# Fitting a nanobody to a gene transfer agent protein

A lone tryptophan sits in a largely helical patch of our target, a gene transfer agent family protein from Cypionkella sp. The binder is a nanobody, with binding loops CDR1, CDR2 and CDR3. All structures and binding effects here are computed estimates that experiments would have to confirm.

Target sequence: MPDKISHRGFFGTTDYTFCLTDEMLTELEHITGQGIGAIYATFIAGQFAADSLREIIRLGMIGGGASPEYSLRKVQAYATNRPLGELMALALNILDARWSGVADDAQLAEAAATGDLAAALQVPA

Starting binder: DVQLVESGGGLVQPGGSLRLSCAASESTISDYIIAWYRQGPGEQRELVAVIAVYGFTIYADSVKGRFTISRDNAKNMVYLLMSNLRPEDTAVYYCNRIGAEPWGQGTQVTVSS

Here is the predicted structure of the unmutated complex.
């Protein structure tokens, strides 16, 4: 289970696990005609297509374990003709989880206890 | 609603550094995508940097390489470390959730010799 690249979030009426697995990333690139780096860049620039929001959510849901048919029905019900702001935030969280990874709770707890997260992660100042 | 308060602004010489802070008092900030914006005199507010929930960061071209956005979820804080400051960085700086409408008072950064 790719727990370290999954986002758990509310969508529609309940929480789901979303994961852009390697297979789902490949499908997203095919559907959009863009490489994953370009997809991230369009979200940063606010130049994303509305269909990209829905496809990230749908493919994330499939990668998180839902069937393709179920995922399509949920996106049709809760991500079609709906305010785009919440969809954008969810889509970005899904992209972010895949890009950044979800930190281990033990690593975060140790960093918090020392008060030196940058040093714990060996990130330059 | 999440109430965000900006602090850490001030007067600094060109080439200097400042660290701005974005604090929430009533809600956990770790669940939100947080951005820093700025508005110079007579200018439109512009996006400066974004930090997402798991750590993805985005920078405007004008600040890339000089500014660093970070978050400390244990302290419920987001920071903007500004280095090698220039007079054109003079602005009121705001932090907010992506897509949120109420803006805080901001914190003034003035870069002048």
């Amino acid at each position: 289970m790719p727990d370290k690249i999954s986002h758990r979030g509310f969508f529609g009426t309940t929480d789901y696990t979303f994961c852009l697995t390697d297979e789902m990333l490949t499908e997203l690139e095919h559907i959009t005609g863009q490489g994953i780096g370009a997809i991230y860049a369009t979200f940063i620039a606010g130049q994303f297509a509305a269909d990209s929001l829905r496809e990230i959510i749908r493919l994330g849901m499939i990668g998180g374990g839902a069937s393709p048919e179920y995922s399509l029905r949920k996106v049709q019900a809760y991500a079609t003709n709906r305010p785009l702001g919440e969809l954008m935030a969810l889509a970005l969280n899904i992209l972010d989880a895949r890009w950044s990874g979800v930190a281990d709770d033990a690593q975060l707890a140790e960093a918090a206890a020392t008060g030196d997260l940058a040093a714990a992660l060996q990130v330059p100042a | 609603d999440v109430q965000l308060v900006e602090s850490g602004g001030g007067l600094v010489q060109p080439g200097g550094s400042l660290r701005l802070s974005c604090a929430a008092s009533e809600s956990t900030i770790s669940d939100y995508i947080i951005a820093w914006y700025r508005q110079g005199p007579g200018e439109q507010r512009e996006l400066v940097a974004v930090i997402a929930v798991y750590g993805f960061t985005i920078y405007a071209d004008s600040v890339k390489g000089r500014f660093t956005i970070s978050r400390d979820n244990a302290k419920n804080m987001v920071y903007l470390l500004m280095s090698n400051l220039r007079p054109e960085d003079t602005a009121v700086y705001y932090c907010n959730r992506i897509g949120a409408e109420p803006w805080g008072q901001g914190t003034q950064v003035t870069v002048s010799s």

Numbering is sequential along each chain, with no antibody scheme. Every mutation is made in the binder, on the parent sequence, meaning the best design so far.

## Design 1

Q: The starting binder has no reliable pose, so its contacts are unknown. Would threonine 57 to leucine, in CDR2, change how it binds?

A: Yes, it is predicted to bind more strongly and becomes the parent sequence. Leu57 rests against target Ala125, although so modest a hydrophobic contact may not explain the whole gain.

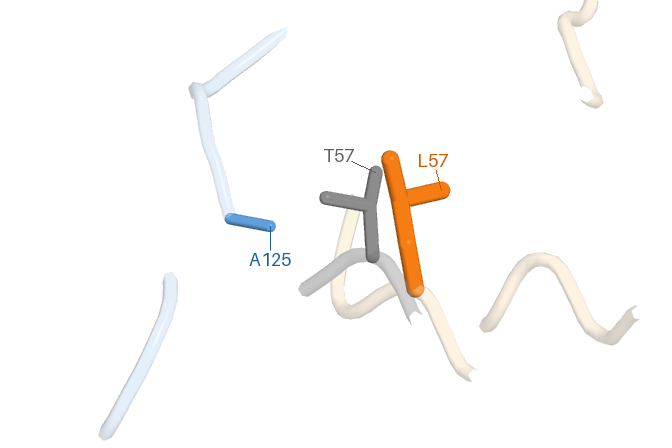
Threonine 57 to leucine near target Ala125, with the old side chain gray, the new one orange and target residues blue. Throughout, dashed lines are the polar contacts of just the one model drawn; the text goes by what most predictions agree on, which may be fewer bonds.

## Design 2

Q: Val53 has a backbone hydrogen bond with target Asp96, while Gly99 in CDR3 makes no lasting contact. Do valine 53 to arginine and glycine 99 to tryptophan improve binding?

A: No, predicted binding is worse. Arg53 keeps the bond and the new tryptophan meets target Met88, but the binder shifts, perhaps to accommodate the ring.

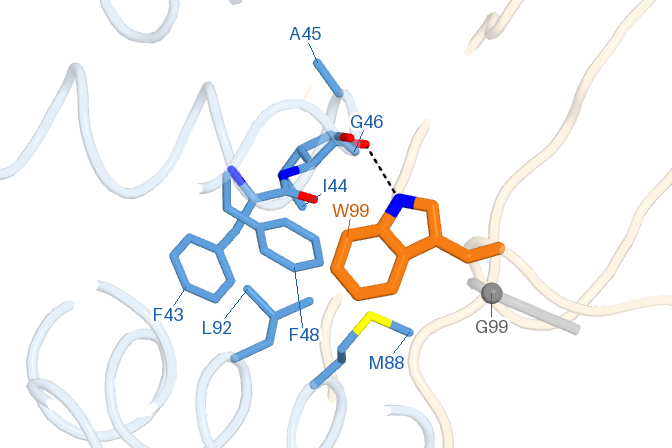
Glycine 99 to tryptophan near target Gly46 and Met88, with the old binder overlaid on the new pose.

## Design 3

Q: Asp31 in CDR1 has no consistent partner, and Ile58 lies against target Ile44. Do aspartate 31 to lysine and isoleucine 58 to tyrosine undermine the parent sequence?

A: Yes, predicted binding weakens. No dependable pose emerges, so contacts cannot tell us whether the charge reversal or the larger ring is responsible.

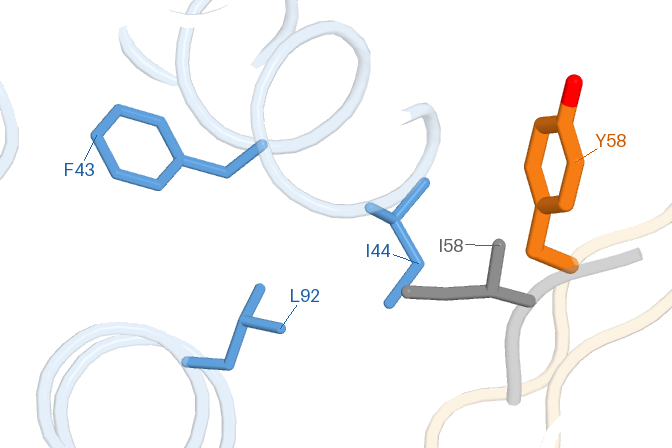
Isoleucine 58 to tyrosine near target Phe43, Ile44 and Leu92.

## Design 4

Q: Ala52 touches target Asp96, and Gly55 has a backbone hydrogen bond with it. Phe56 contacts target Tyr40, Ile44, Leu92, Asp96 and Trp99, with backbone bonds to Asp96 and Ser100. Which way does binding move with alanine 52 to glycine, glycine 55 to leucine and phenylalanine 56 to methionine?

A: Sharply upward in the prediction, making this the parent sequence. Gly52 and Leu55 only graze the target, while Met56 keeps the backbone bonds and the packing on target Tyr40, Asp96 and Trp99.

The binder repositions. Ile33 leaves target Ala89 and Asn93, but Asp31 gains a backbone bond with Asn93, and Tyr32 bonds to target Glu86 and covers Ala89. A reshaped CDR2 may let CDR1 settle better, though no single mutation can be credited.

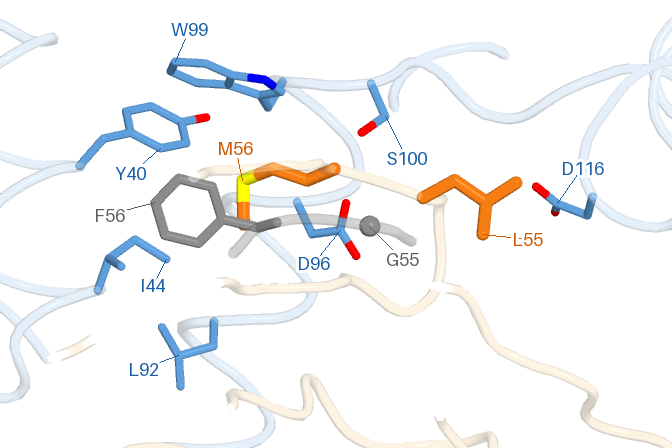
Phenylalanine 56 to methionine and glycine 55 to leucine near target Tyr40, Asp96, Trp99 and Ser100.

## Design 5

Q: Gly99 now just brushes target Met88. Does glycine 99 to tryptophan, alone, cost any binding?

A: Yes, the predicted loss is large. The ring reaches target Ala45, Gly46 and Met88, but the binder moves and the new contacts of Asp31 and Tyr32 disappear. Bulk here seems to pry CDR1 away.

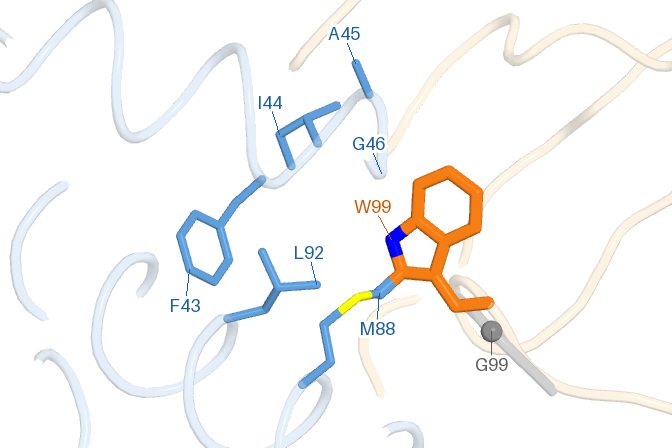
Glycine 99 to tryptophan near target Ala45, Gly46 and Met88, with the old binder overlaid on the new pose.

## Design 6

Q: Ile33 leans on target Leu92 and Asp96, and Val53 has its backbone bond with Asp96. How does binding compare after isoleucine 33 to threonine and valine 53 to arginine?

A: It is predicted to be tighter, and both mutations join the parent sequence. Thr33 stays on target Leu92, and Arg53 keeps the bond while adding contact with target Asn93. Tyr54 also reaches Asn93, and Met56 reaches target Ile44. Together, the smaller threonine and longer arginine may seat CDR2 more closely.

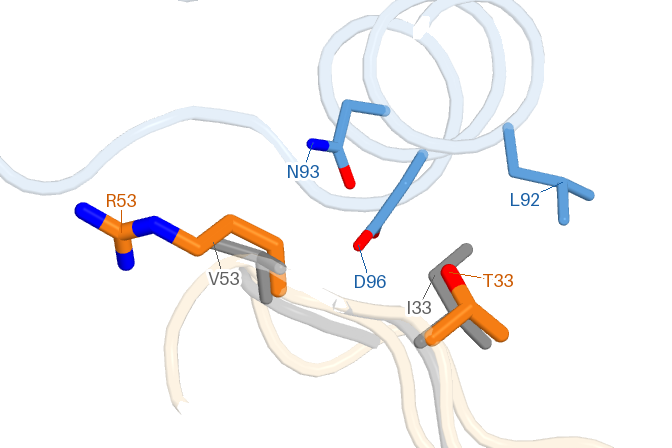
Valine 53 to arginine and isoleucine 33 to threonine near target Leu92, Asn93 and Asp96.

## Design 7

Q: Met56 nestles among target Tyr40, Ile44, Asp96 and Trp99, with backbone bonds to Asp96 and Ser100. Would methionine 56 to glutamine make a difference?

A: Yes, predicted binding is far weaker, with no reliable pose, and the mutation is dropped. Glutamine is similar in length but polar, so this largely hydrophobic spot probably needs a nonpolar side chain.

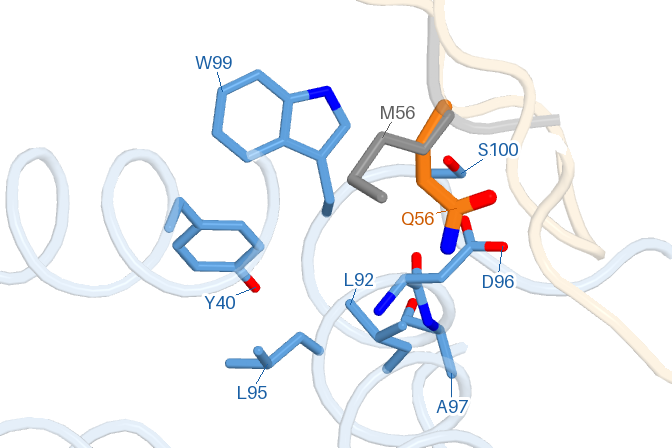
Methionine 56 to glutamine near target Tyr40 and Trp99, overlaid on the parent's pose.

## Design 8

Q: Gly52 grazes target Asp96, and Met56 sits against target Tyr40, Ile44, Asp96 and Trp99. Do glycine 52 to asparagine and methionine 56 to histidine help?

A: No, modelled binding is much worse. In a shifted pose, Asn52 hydrogen-bonds to target Asp96 and Ser100, and Thr33 to Asp96. However, His56 touches only Ser100, Arg53 loses its backbone bond, and Tyr54 leaves target His7 and Asn93. The new bonds apparently cannot replace what is lost.

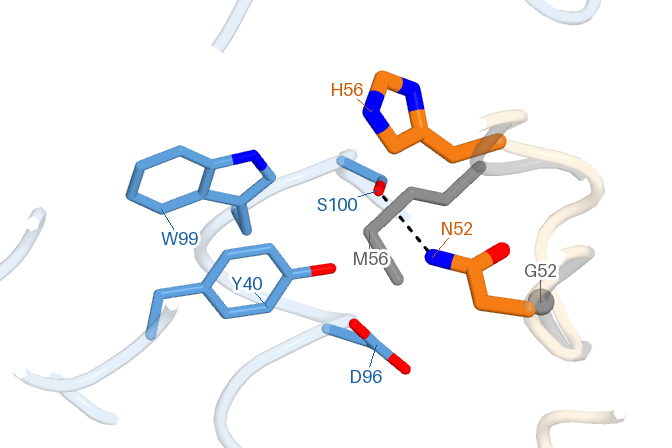
Methionine 56 to histidine and glycine 52 to asparagine near target Tyr40, Asp96, Trp99 and Ser100, with the old binder overlaid on the new pose.

## Design 9

Q: Asp31 has a backbone bond with target Asn93, Thr33 touches target Leu92, and Ile58 contacts target Ile44 and Trp99. Do aspartate 31 to tyrosine, threonine 33 to serine and isoleucine 58 to leucine undermine this fit?

A: Yes, severely, by prediction. The pose changes, and Tyr31 keeps the bond and adds target His7. Ser33 scarcely reaches Leu92, and Leu58 loses Trp99, so thinner hydrophobic packing is a plausible cause.

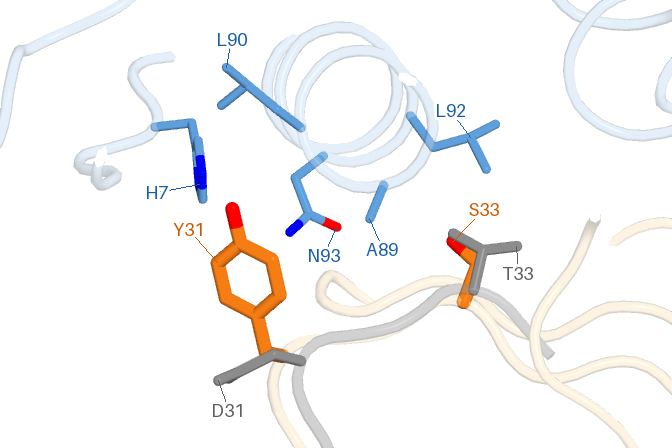
Aspartate 31 to tyrosine and threonine 33 to serine near target His7, Leu92 and Asn93.

## Design 10

Q: Val50 and Ile58 both touch target Ile44, and Ile58 also meets target Trp99. Tyr54 hydrogen-bonds to target His7, lies against His7, Asn93, Asp96, Ala97 and Val102, and has backbone bonds with Asp96 and Ser100. Where do valine 50 to threonine, tyrosine 54 to serine and isoleucine 58 to glutamine take binding?

A: Steeply downward in the prediction, leaving no trustworthy pose. Each mutation trades nonpolar surface for a more polar side chain, and any of them could contribute.

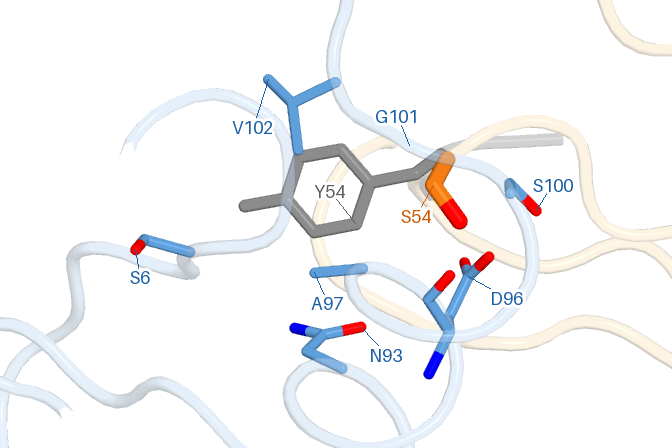
Tyrosine 54 to serine near target Asn93, Ala97 and Val102, overlaid on the parent's pose.

## Design 11

Q: Val50 touches target Ile44, Gly52 skims target Asp96, and Arg53 contacts target Asn93 and bonds to Asp96. Is there a cost to valine 50 to leucine, glycine 52 to arginine and arginine 53 to leucine?

A: Yes, a heavy predicted one, and the pose becomes uncertain. Arginine may be too large for position 52 despite the nearby negative charge, but its effect is not isolated.

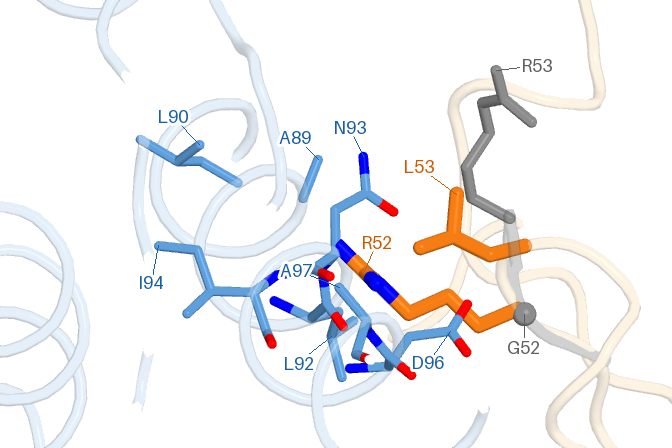
Glycine 52 to arginine and arginine 53 to leucine near target Asn93 and Asp96, overlaid on the parent's pose.

## Design 12

Q: Thr33 rests on target Leu92, and Gly99 has no stable contact. How does the binder fare with threonine 33 to glutamate and glycine 99 to valine?

A: It is expected to bind far more weakly, without a settled pose. Glutamate would bring negative charge near target Leu92 and Asp96, while valine may stiffen or crowd CDR3.

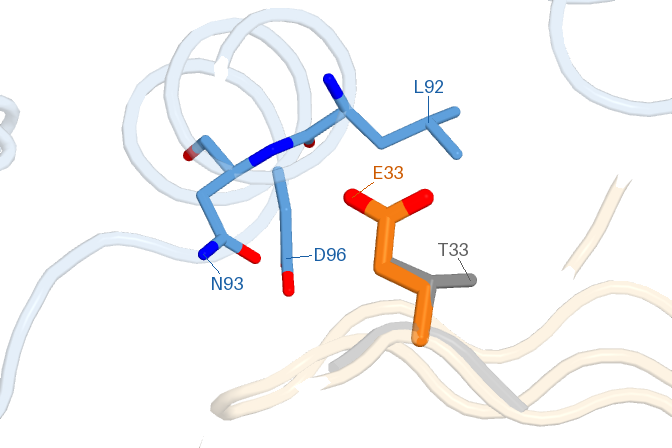
Threonine 33 to glutamate near target Leu92 and Asp96, overlaid on the parent's pose.

## Design 13

Q: Gly52 lightly touches target Asp96, and Gly99 has no regular partner. Would glycine 52 to serine and glycine 99 to threonine alter binding?

A: Yes, it is predicted to weaken. Ser52 bonds to Asp96, Thr99 meets target Met88 and Leu55 meets target Leu121. But the binder shifts, costing Tyr54 its hold on target Asn93 and Ser100, and Met56 its backbone bond with Asp96. Even small side chains may disturb the fit at one or both positions.

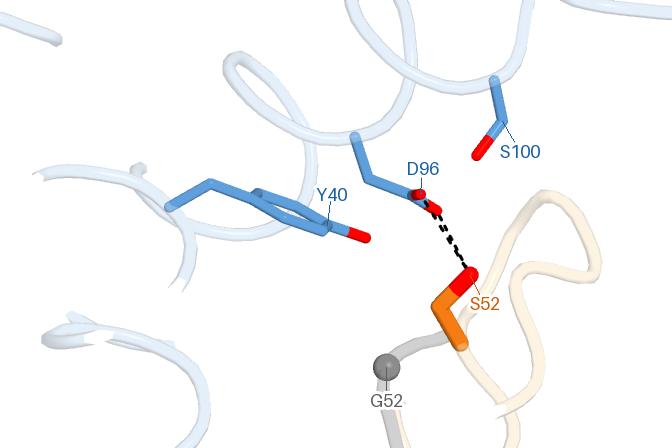
Glycine 52 to serine near target Tyr40, Asp96 and Ser100.

## Design 14

Q: Asp31 bonds to target Asn93, Tyr32 engages target Glu86 and Ala89, and Leu55 grazes target Asp96 and Ser100. Do aspartate 31 to glutamate, tyrosine 32 to proline and leucine 55 to phenylalanine improve binding?

A: No, computed binding falls. Glu31 and Pro32 make no lasting contacts, Phe55 still only grazes, and Arg97 loses its salt bridge with Glu86. The loss probably arises mainly in CDR1.

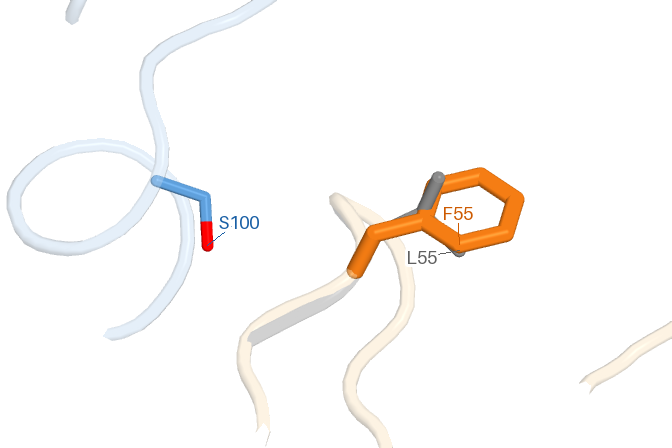
Leucine 55 to phenylalanine near target Ser100.

## Design 15

Q: Ile98, in CDR3, sits against target Ile44 and Leu92. Does isoleucine 98 to tyrosine undermine the parent sequence?

A: Yes, predicted binding drops greatly. Tyr98 adds packing on target Phe43 and Met88 and bonds to the target backbone at Phe43, Ile44 and Gly46, yet Met56 loses Ile44. The ring may suit this space less well than a compact aliphatic group.

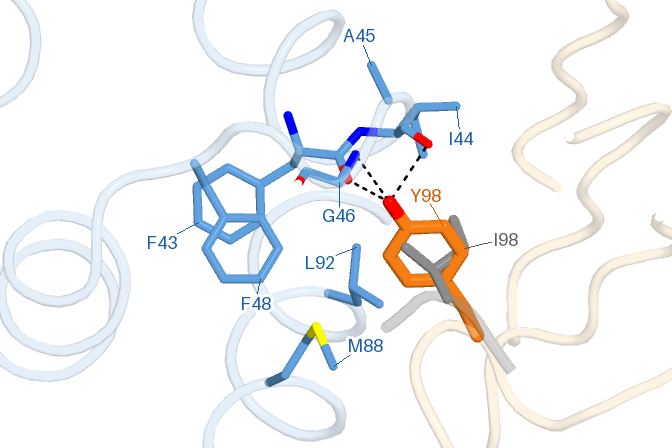
Isoleucine 98 to tyrosine near target Phe43, Ile44, Gly46, Met88 and Leu92.

## Design 16

Q: Starting again from Ile98 against target Ile44 and Leu92, which way does isoleucine 98 to histidine move binding?

A: Far downward, as modelled. His98 keeps both partners, adds target Met88 and bonds to the Ile44 backbone. These contacts do not explain the loss, but histidine and tyrosine may both pay for burying a polar ring.

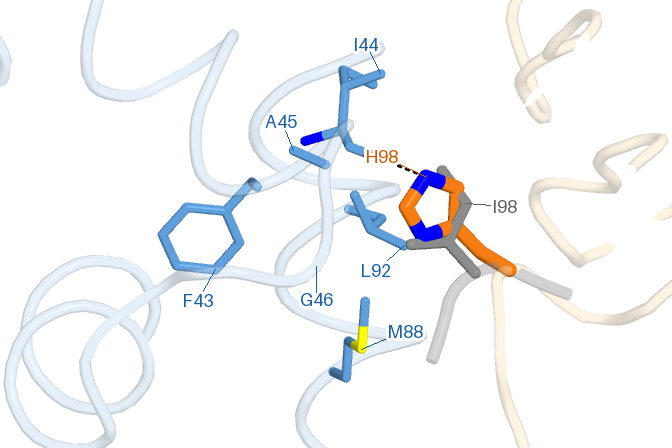
Isoleucine 98 to histidine near target Ile44, Met88 and Leu92.

## Design 17

Q: Tyr32 hydrogen-bonds to target Glu86, Tyr54 does so to target His7, and Arg97 forms a salt bridge with Glu86. Do tyrosine 32 to histidine, tyrosine 54 to phenylalanine and arginine 97 to asparagine cost anything?

A: Yes, much predicted binding is lost, and no convincing pose remains. Removing both hydroxyls and the positive charge probably strips away polar anchors, though their individual importance is unresolved.

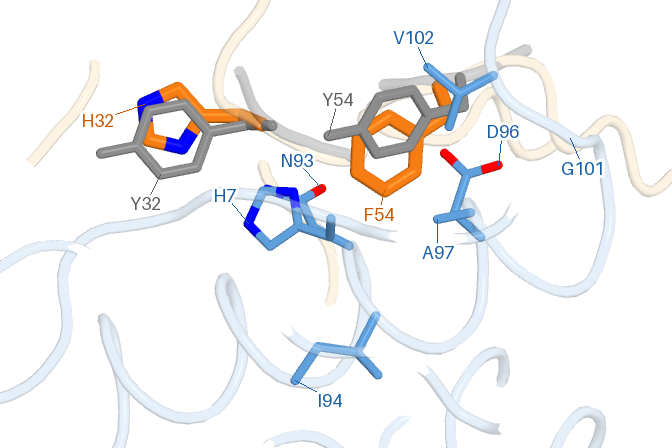
Tyrosine 54 to phenylalanine and tyrosine 32 to histidine, with target His7, Asn93 and Val102, overlaid on the parent's pose.

## What this target wants

Design 6 is the best overall, with a confidently modelled interface and far better predicted binding than the start. It carries Thr33, Gly52, Arg53, Leu55, Met56 and Leu57.

Final binder: DVQLVESGGGLVQPGGSLRLSCAASESTISDYTIAWYRQGPGEQRELVAVIGRYLMLIYADSVKGRFTISRDNAKNMVYLLMSNLRPEDTAVYYCNRIGAEPWGQGTQVTVSS

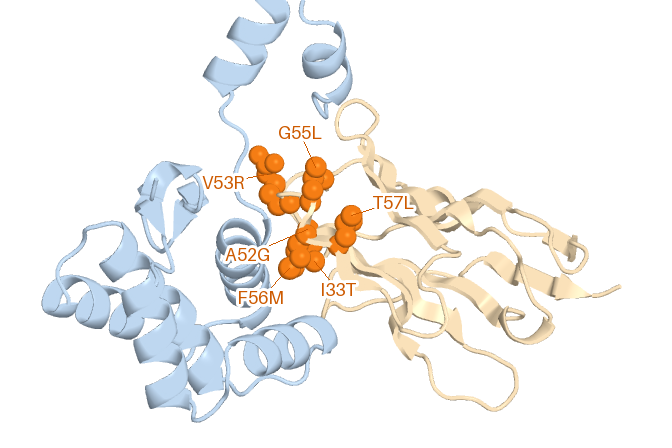
The final complex, with the target pale blue, the binder pale orange and the changed side chains as orange spheres.

The predictions favor a CDR2 whose Arg53, Tyr54 and Met56 form backbone hydrogen bonds with target Asp96, with the latter two also bonding to Ser100. Around these go nonpolar side chains: Met56 against target Tyr40 and Trp99, Val50 and Ile58 against target Ile44, and Ile98 between target Ile44 and Leu92, which Thr33 also touches.

They also favor keeping the polar anchors: Tyr54 at target His7, Asp31 at target Asn93, and Tyr32 and Arg97 at target Glu86. These preferences rest on combined mutations, as does that for Gly52. The binder's Asp1 lies near the like-charged Glu86, a possible repulsion that remains untested.

The clearest things to avoid, by prediction, are a polar side chain at binder position 56, a polar ring at 98 and bulk at 99. Extra contacts are no guarantee of improvement, especially when they displace existing ones.